The target is TusB, a bacterial sulfurtransferase complex subunit: MLHTINKSPFGSSSFETSARFLQPGDPILFIEDGVYAVQANNKFSVALTNILKNNQVYALVPDLNARGISEITDGVTSIEYEGFVELVEKHQVNSWL

The starting nanobody, numbered sequentially along its chain: QVQLVESGGGLVQAGGSLRLSCAASGSTSDFYFMGWYRQAPGKQRDFLAVIKSDDSTSYADSVKGRFTISRDNAKNTAYLQMNSLKVEDTAVYYCAALGWSHQMRVYWGQGTQVTVSS

The predicted pose of the binder on its target:
């Protein structure tokens, strides 16, 4: 199951709620305002580090660049739109809209 | 069911222009984005451009300033205007769309050949 988060963790519970339903091996992808969750050294960094123990964590580069985010939490994989398409093709998707 | 059909490919001289179209049929109002990719023989598929439902766009660095993506919502059609074409732009060009819902899905067109001669 691929989990996609498009809302900021500072203004929505989507990240926190999705974390409760993550299974080991489920990838999580942050897009749009969701990418604020992966900015280095924010209040969500500890939760992401714990998730990274059992889950792949992705963030979309165009959305990071649009928001001026250059430093991301260690272990988070930044991907382009090709990587986004590949993830969606490989998994059933749960969108936390 | 959704189908994507590309058109507008062909042979063009270097420095020339082409406009590609991607017409979507079926239930297409739910696309998260529509975009263009290309694949040259022996190479990986390359991302080129995307237009999202809010009309925001993103481009690969290799085509910025030369290619422009746009859409016509009334026709469910995305366009790729390609200017200042180079021999290295020769490839099969694919339209893709990402379906918007709780269960996202990627749709691909069949591809249209673009050949740029020197």

Nothing here is measured; structures and binding effects alike are computed predictions.

## Variant 1

Combining Y32E, S58N and H102Y makes predicted binding weaker, so the starting design remains the baseline. There, CDR1 residue Y32 rests against target I31, E32 and F84, CDR2 residue S58 meets target Y81, and CDR3 residue H102 grazes target V93. The variant cannot be placed reliably. Replacing a ring with an acid beside the target's E32 is a plausible cause, though not isolated.

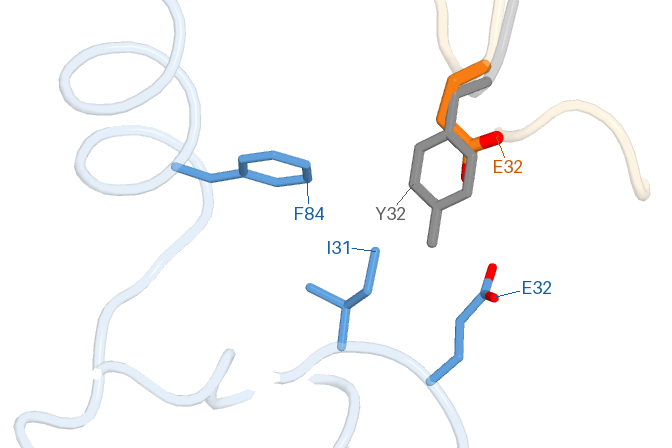
Y32E is shown with the old side chain gray, the new one orange, and target I31, E32 and F84 blue. These views use one predicted model apiece and draw its polar contacts as dashes; the description keeps to bonds found in a majority of the models.

## Variant 2

Modeling suggests that, with S58E, the binder retains its affinity. The glutamate still lies against target Y81 and also reaches target P62, while framework R45 gains a salt bridge to target E89. Extra contacts need not bring a benefit, and the baseline stays.

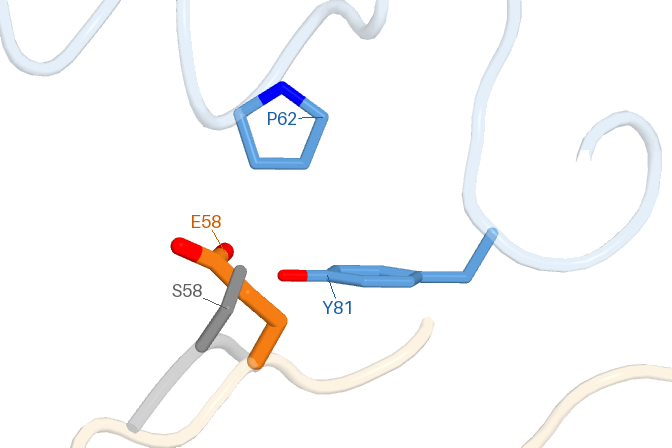
S58E appears beside target P62 and Y81.

## Variant 3

Compared with the baseline, F33W, V50M and V106Y together are predicted to reduce affinity. Binder F33 and V50 originally share target Y81, and V106 in CDR3 fits against target helix residues V85, V88 and E89. All three replacements are larger and no dependable complex emerges, which suggests crowding.

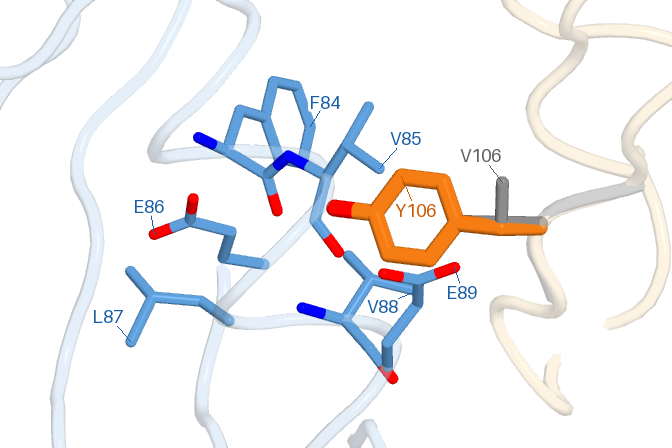
V106Y is overlaid on the earlier design's pose, near target V85, V88 and E89.

## Variant 4

Carrying Y32K and K52W, the binder is expected to attach less firmly, and its position becomes uncertain. It gives up both the Y32 ring and the CDR2 lysine that pairs with target E32. Either loss could matter.

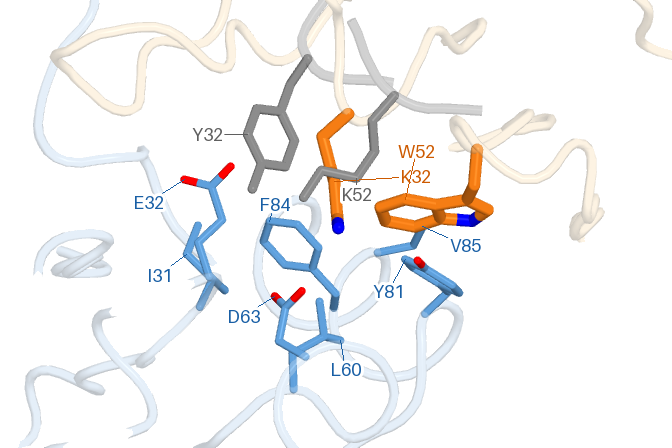
Y32K and K52W appear among target I31, E32, D63, Y81 and F84.

## Variant 5

Y32G: by prediction, probably a worse binder. Glycine leaves no side chain to cover target I31, E32 and F84, and no convincing arrangement is found. This single mutation shows that the tyrosine matters, presumably for packing, although glycine may also loosen the loop.

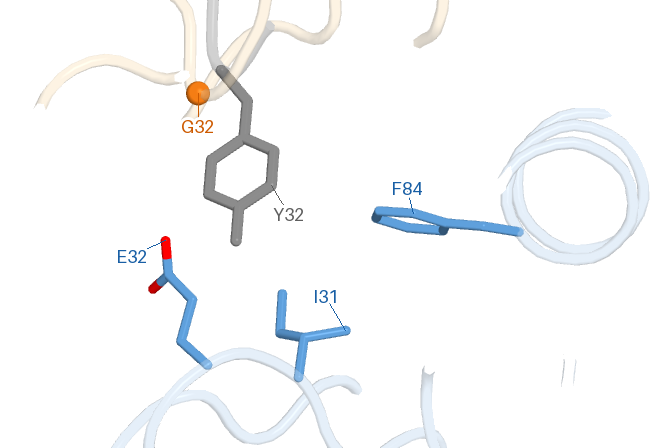
Y32G is drawn with target I31, E32 and F84.

## Variant 6

Judged against the baseline, W100L with H102R confers essentially no change in predicted binding, and neither is kept. In CDR3, W100 leans on target L97, which the leucine only brushes. R102 skims target V93, N94, S95 and L97, where histidine grazes only V93. The large ring at 100 seems dispensable, unless the arginine compensates.

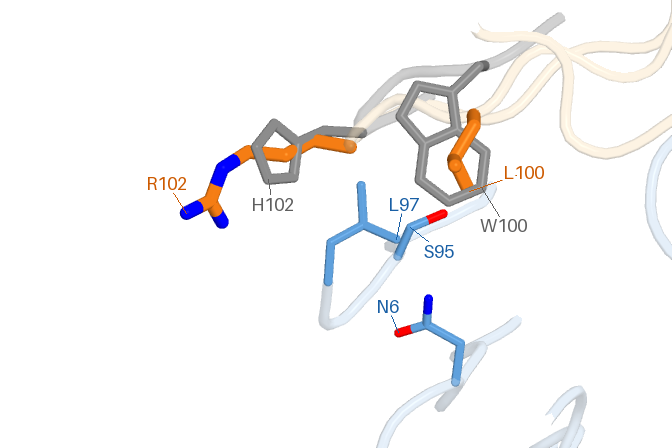
W100L and H102R appear near target N6, S95 and L97.

## Variant 7

Pairing F33S with R105P makes computed binding weaker. In the baseline, F33 covers target Y81, F84 and V85, while R105 hardly reaches target V88. The variant finds no reliable placement, perhaps because serine uncovers that hydrophobic patch or proline distorts CDR3.

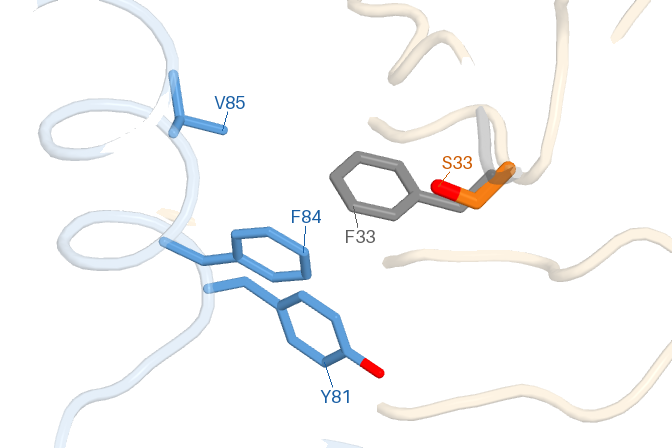
F33S is overlaid on the earlier design's pose, beside target Y81, F84 and V85.

## Variant 8

Modeling suggests that, with S58D and L98I, the binder gains affinity, and this becomes the baseline. D58 stays against target Y81. In CDR3, I98 keeps leucine's contact with target F84 but drops target V88. Framework R45 now pairs with target E89, and framework F47 adds packing and a backbone hydrogen bond to target E82. The binder may seat better overall, but neither mutation can be credited alone.

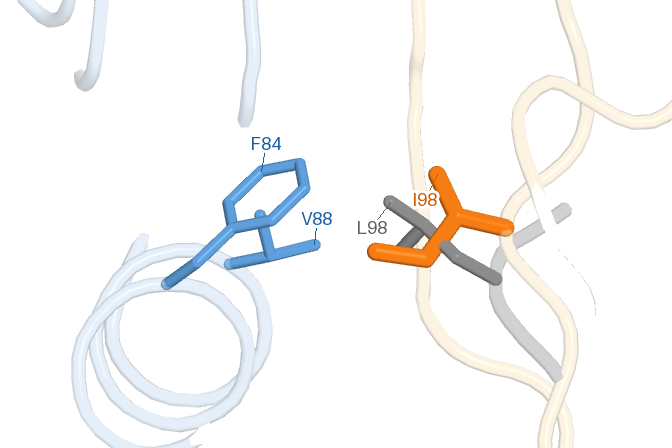
L98I is shown with target F84 and V88.

## Variant 9

Relative to the new baseline, Y32F, F33G and R105Q are predicted to reduce affinity sharply, leaving no trustworthy complex. Phenylalanine lacks the hydroxyl of Y32, which now hydrogen-bonds to target D63, and glycine removes the ring lying on target Y81 and F84. These seem likelier causes than losing R105's faint touch on target V88.

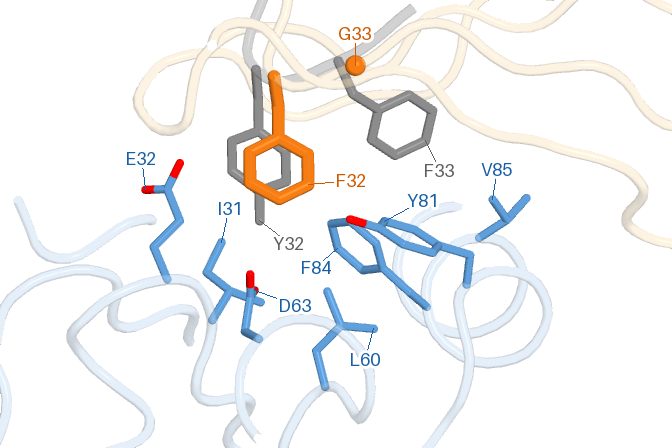
Y32F and F33G appear among target I31, E32, D63, Y81 and F84.

## Variant 10

Carrying Y32L, S101D and V106P, the binder is expected to attach far less firmly, with no clear placement. Leucine cannot reproduce Y32's hydrogen bond to target D63. Aspartate puts a charge where S101 makes a backbone hydrogen bond to target S95, and proline may bend CDR3 away from target V85, V88 and E89. Any of these could contribute.

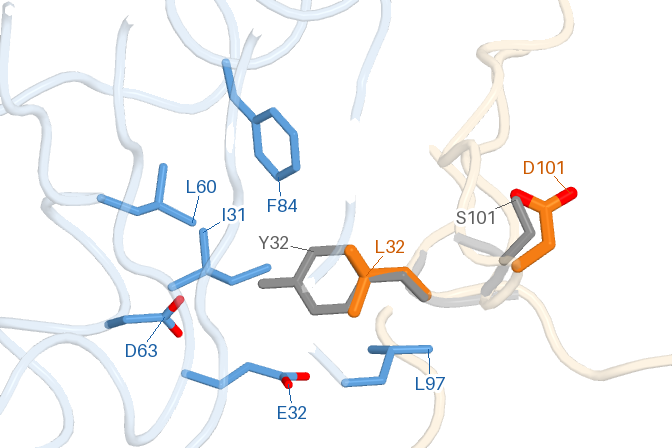
Y32L and S101D are drawn with target I31, E32, D63, F84 and L97.

## Variant 11

K52R, S56R and Q103N: probably a better binder, as modeled, and all three carry forward. Baseline K52 pairs with target D63, whereas R52 bridges target E32 and D63, and both packs against and hydrogen-bonds to target Y81. Arginine's broad, flat charged group suits acids beside an aromatic ring. Binder D58 also gains a hydrogen bond to that tyrosine.

Position 56, previously without a steady partner, now brings a positive charge near target R67, a possible cost. N103, like the glutamine, only brushes target Q92 and V93.

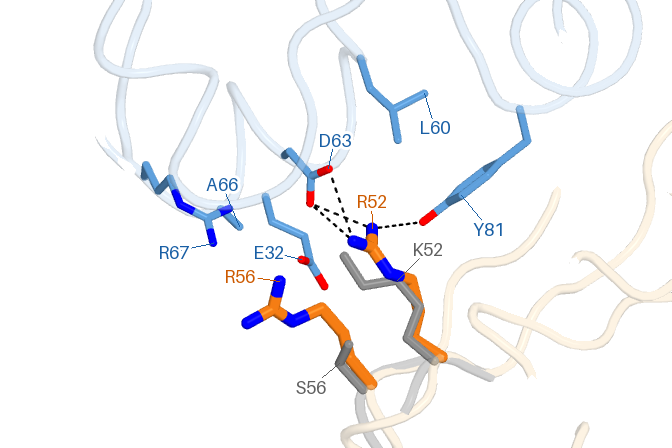
K52R and S56R appear among target E32, D63, A66, R67 and Y81.

## Variant 12

Judged against the baseline, W100R confers improved predicted binding and is kept. Tryptophan's packing on target N6 and L97 gives way to a salt bridge with target E32. Nearby, binder H102 gains a hydrogen bond to the target S95 backbone and contact with target L97, while binder M104 reaches target T4. The gain belongs to this one mutation, probably through charge pairing and a resettled CDR3.

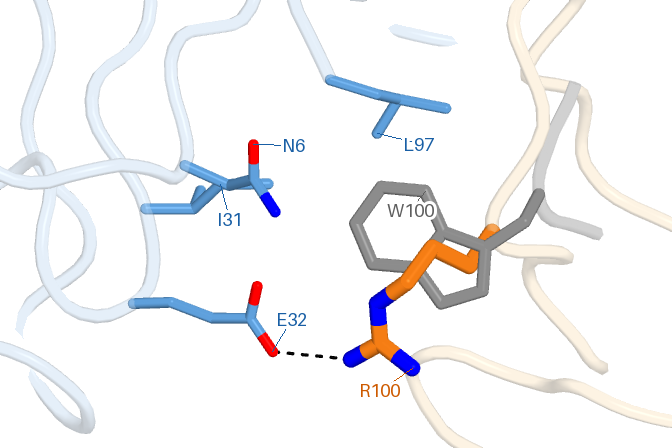
W100R is shown with target N6, I31, E32 and L97.

## Variant 13

Introducing R52F and S101N makes predicted binding weaker. F52 lies against target P62 and Y81 but loses arginine's salt bridge to target D63 and hydrogen bond to Y81. N101 keeps the backbone bond to target S95 and adds contact with target L97, yet binder H102 loses its bonds to S95. New packing apparently cannot repay these polar losses.

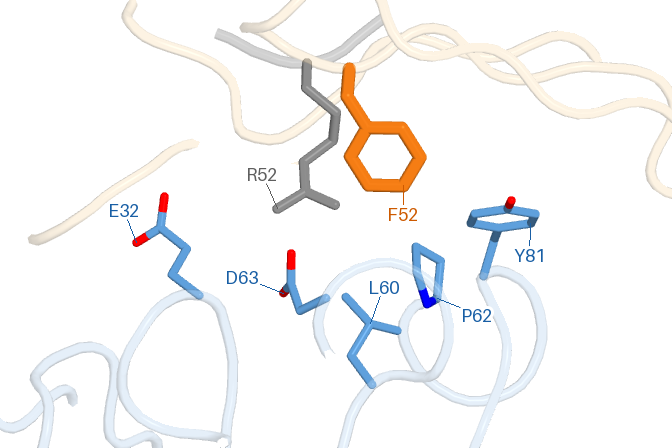
R52F appears beside target E32, P62, D63 and Y81.

## Variant 14

Modeling suggests that, with F33L, S101T and H102R, the binder gains affinity, giving a new baseline. L33 still covers target Y81 and F84, so an aromatic ring is not essential there. T101 and R102 maintain backbone hydrogen bonding to target S95, although histidine's packing on target L97 goes. Framework W108 gains contact with target V85. These small shifts do not clearly explain the improvement.

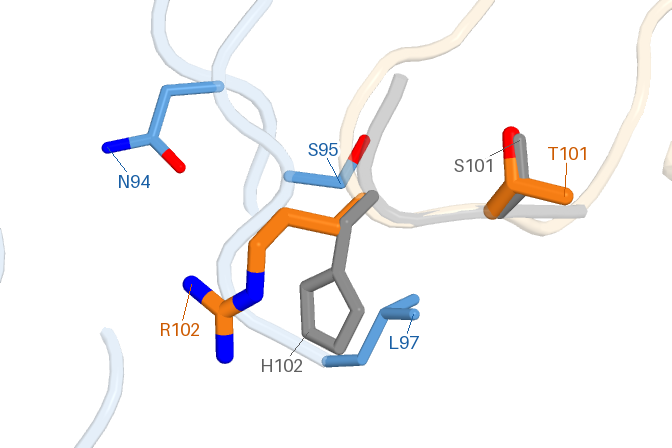
H102R and S101T are drawn with target N94, S95 and L97.

## Variant 15

Compared with this baseline, S29I and T101S are predicted to reduce affinity greatly, and the binder cannot be placed with confidence. S29 in CDR1 has no stable target contact, and serine at 101 supports the backbone bond to target S95 in earlier designs, just as threonine does. The contacts leave this result unexplained.

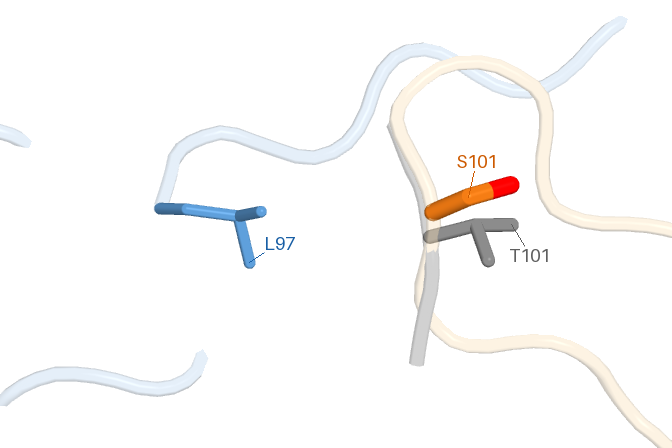
T101S is shown beside target L97.

## Variant 16

Carrying S29I and V106A, the binder is expected to attach much less firmly. Position 29 still has no steady partner. Where V106 packs against target V85, V88 and E89, alanine only grazes the last two, and binder Y32 loses its packing on target N6, I31 and E32. The smaller side chain may unseat the binder, though I29 could also disturb CDR1.

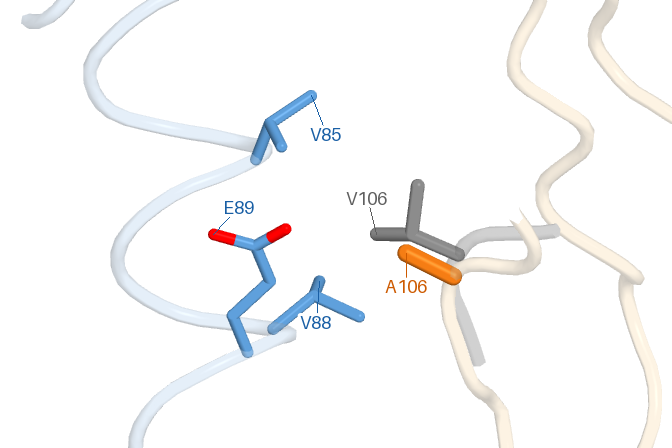
V106A appears with target V85, V88 and E89.

## Variant 17

D30S, T101S and V106A: probably a worse binder, as computed. Position 30 makes no lasting target contact either way, and S101 keeps the backbone bond to target S95. Of valine's partners, A106 retains only target V88, and binder Y32 loses target N6. Thinner packing on the helix is a reasonable suspect.

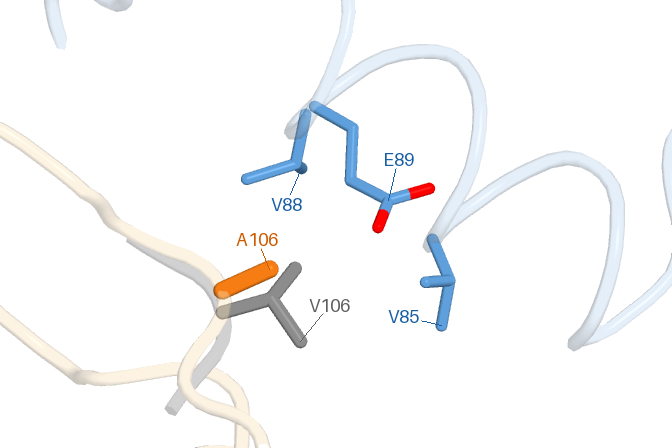
V106A is drawn beside target V85, V88 and E89.

## Variant 18

Judged against the baseline, D55G, T101S and V106A confer greatly diminished predicted binding. Position 55 in CDR2 has no steady partner before or after, and S101 still bonds to target S95. A106 merely brushes target V88 and E89, binder Y32 trades target N6 for F84, and binder F47 leaves target Y81. Every variant containing V106A fares worse, which implicates it without isolating it.

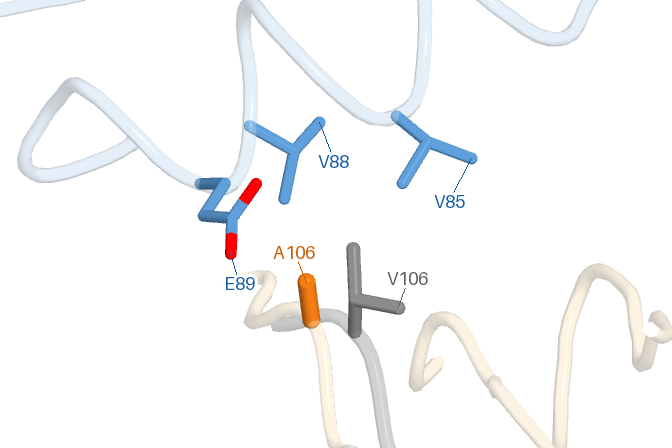
V106A is shown near target V85, V88 and E89.

## What the target wants

The best design is variant 14, predicted to bind far better than the start through a confidently modeled interface. It carries F33L, K52R, S56R, S58D, L98I, W100R, S101T, H102R and Q103N.

Final sequence: QVQLVESGGGLVQAGGSLRLSCAASGSTSDFYLMGWYRQAPGKQRDFLAVIRSDDRTDYADSVKGRFTISRDNAKNTAYLQMNSLKVEDTAVYYCAAIGRTRNMRVYWGQGTQVTVSS

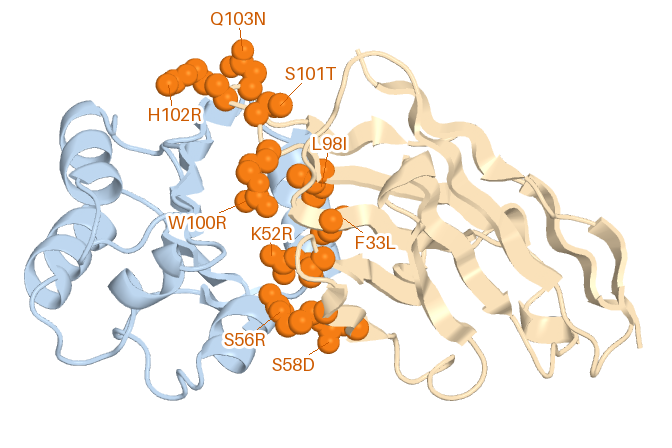
The final complex shows the target pale blue and the binder pale orange, with side chains that differ from the start as orange spheres.

The predictions favor hydrophobic cover for the target helix bearing Y81, F84, V85 and V88, supplied by binder L33, F47, V50, I98, M104, V106 and W108. They also favor tyrosine at binder position 32, against target N6, I31 and E32.

Around this core, they favor arginines facing the target's acids: binder R100 with E32, R52 and R56 with D63, and R45 with E89. Binder R52 and D58 hydrogen-bond to target Y81. Binder positions 101 and 102 hold target strand residue S95 through backbone bonds, which several side chains can support.

The predictions argue against removing the binder's Y32. With less certainty, because these mutations come in combinations, they also disfavor aromatics at 52, very small residues or tryptophan at 33, isoleucine at 29, and alanine, proline or tyrosine in place of V106.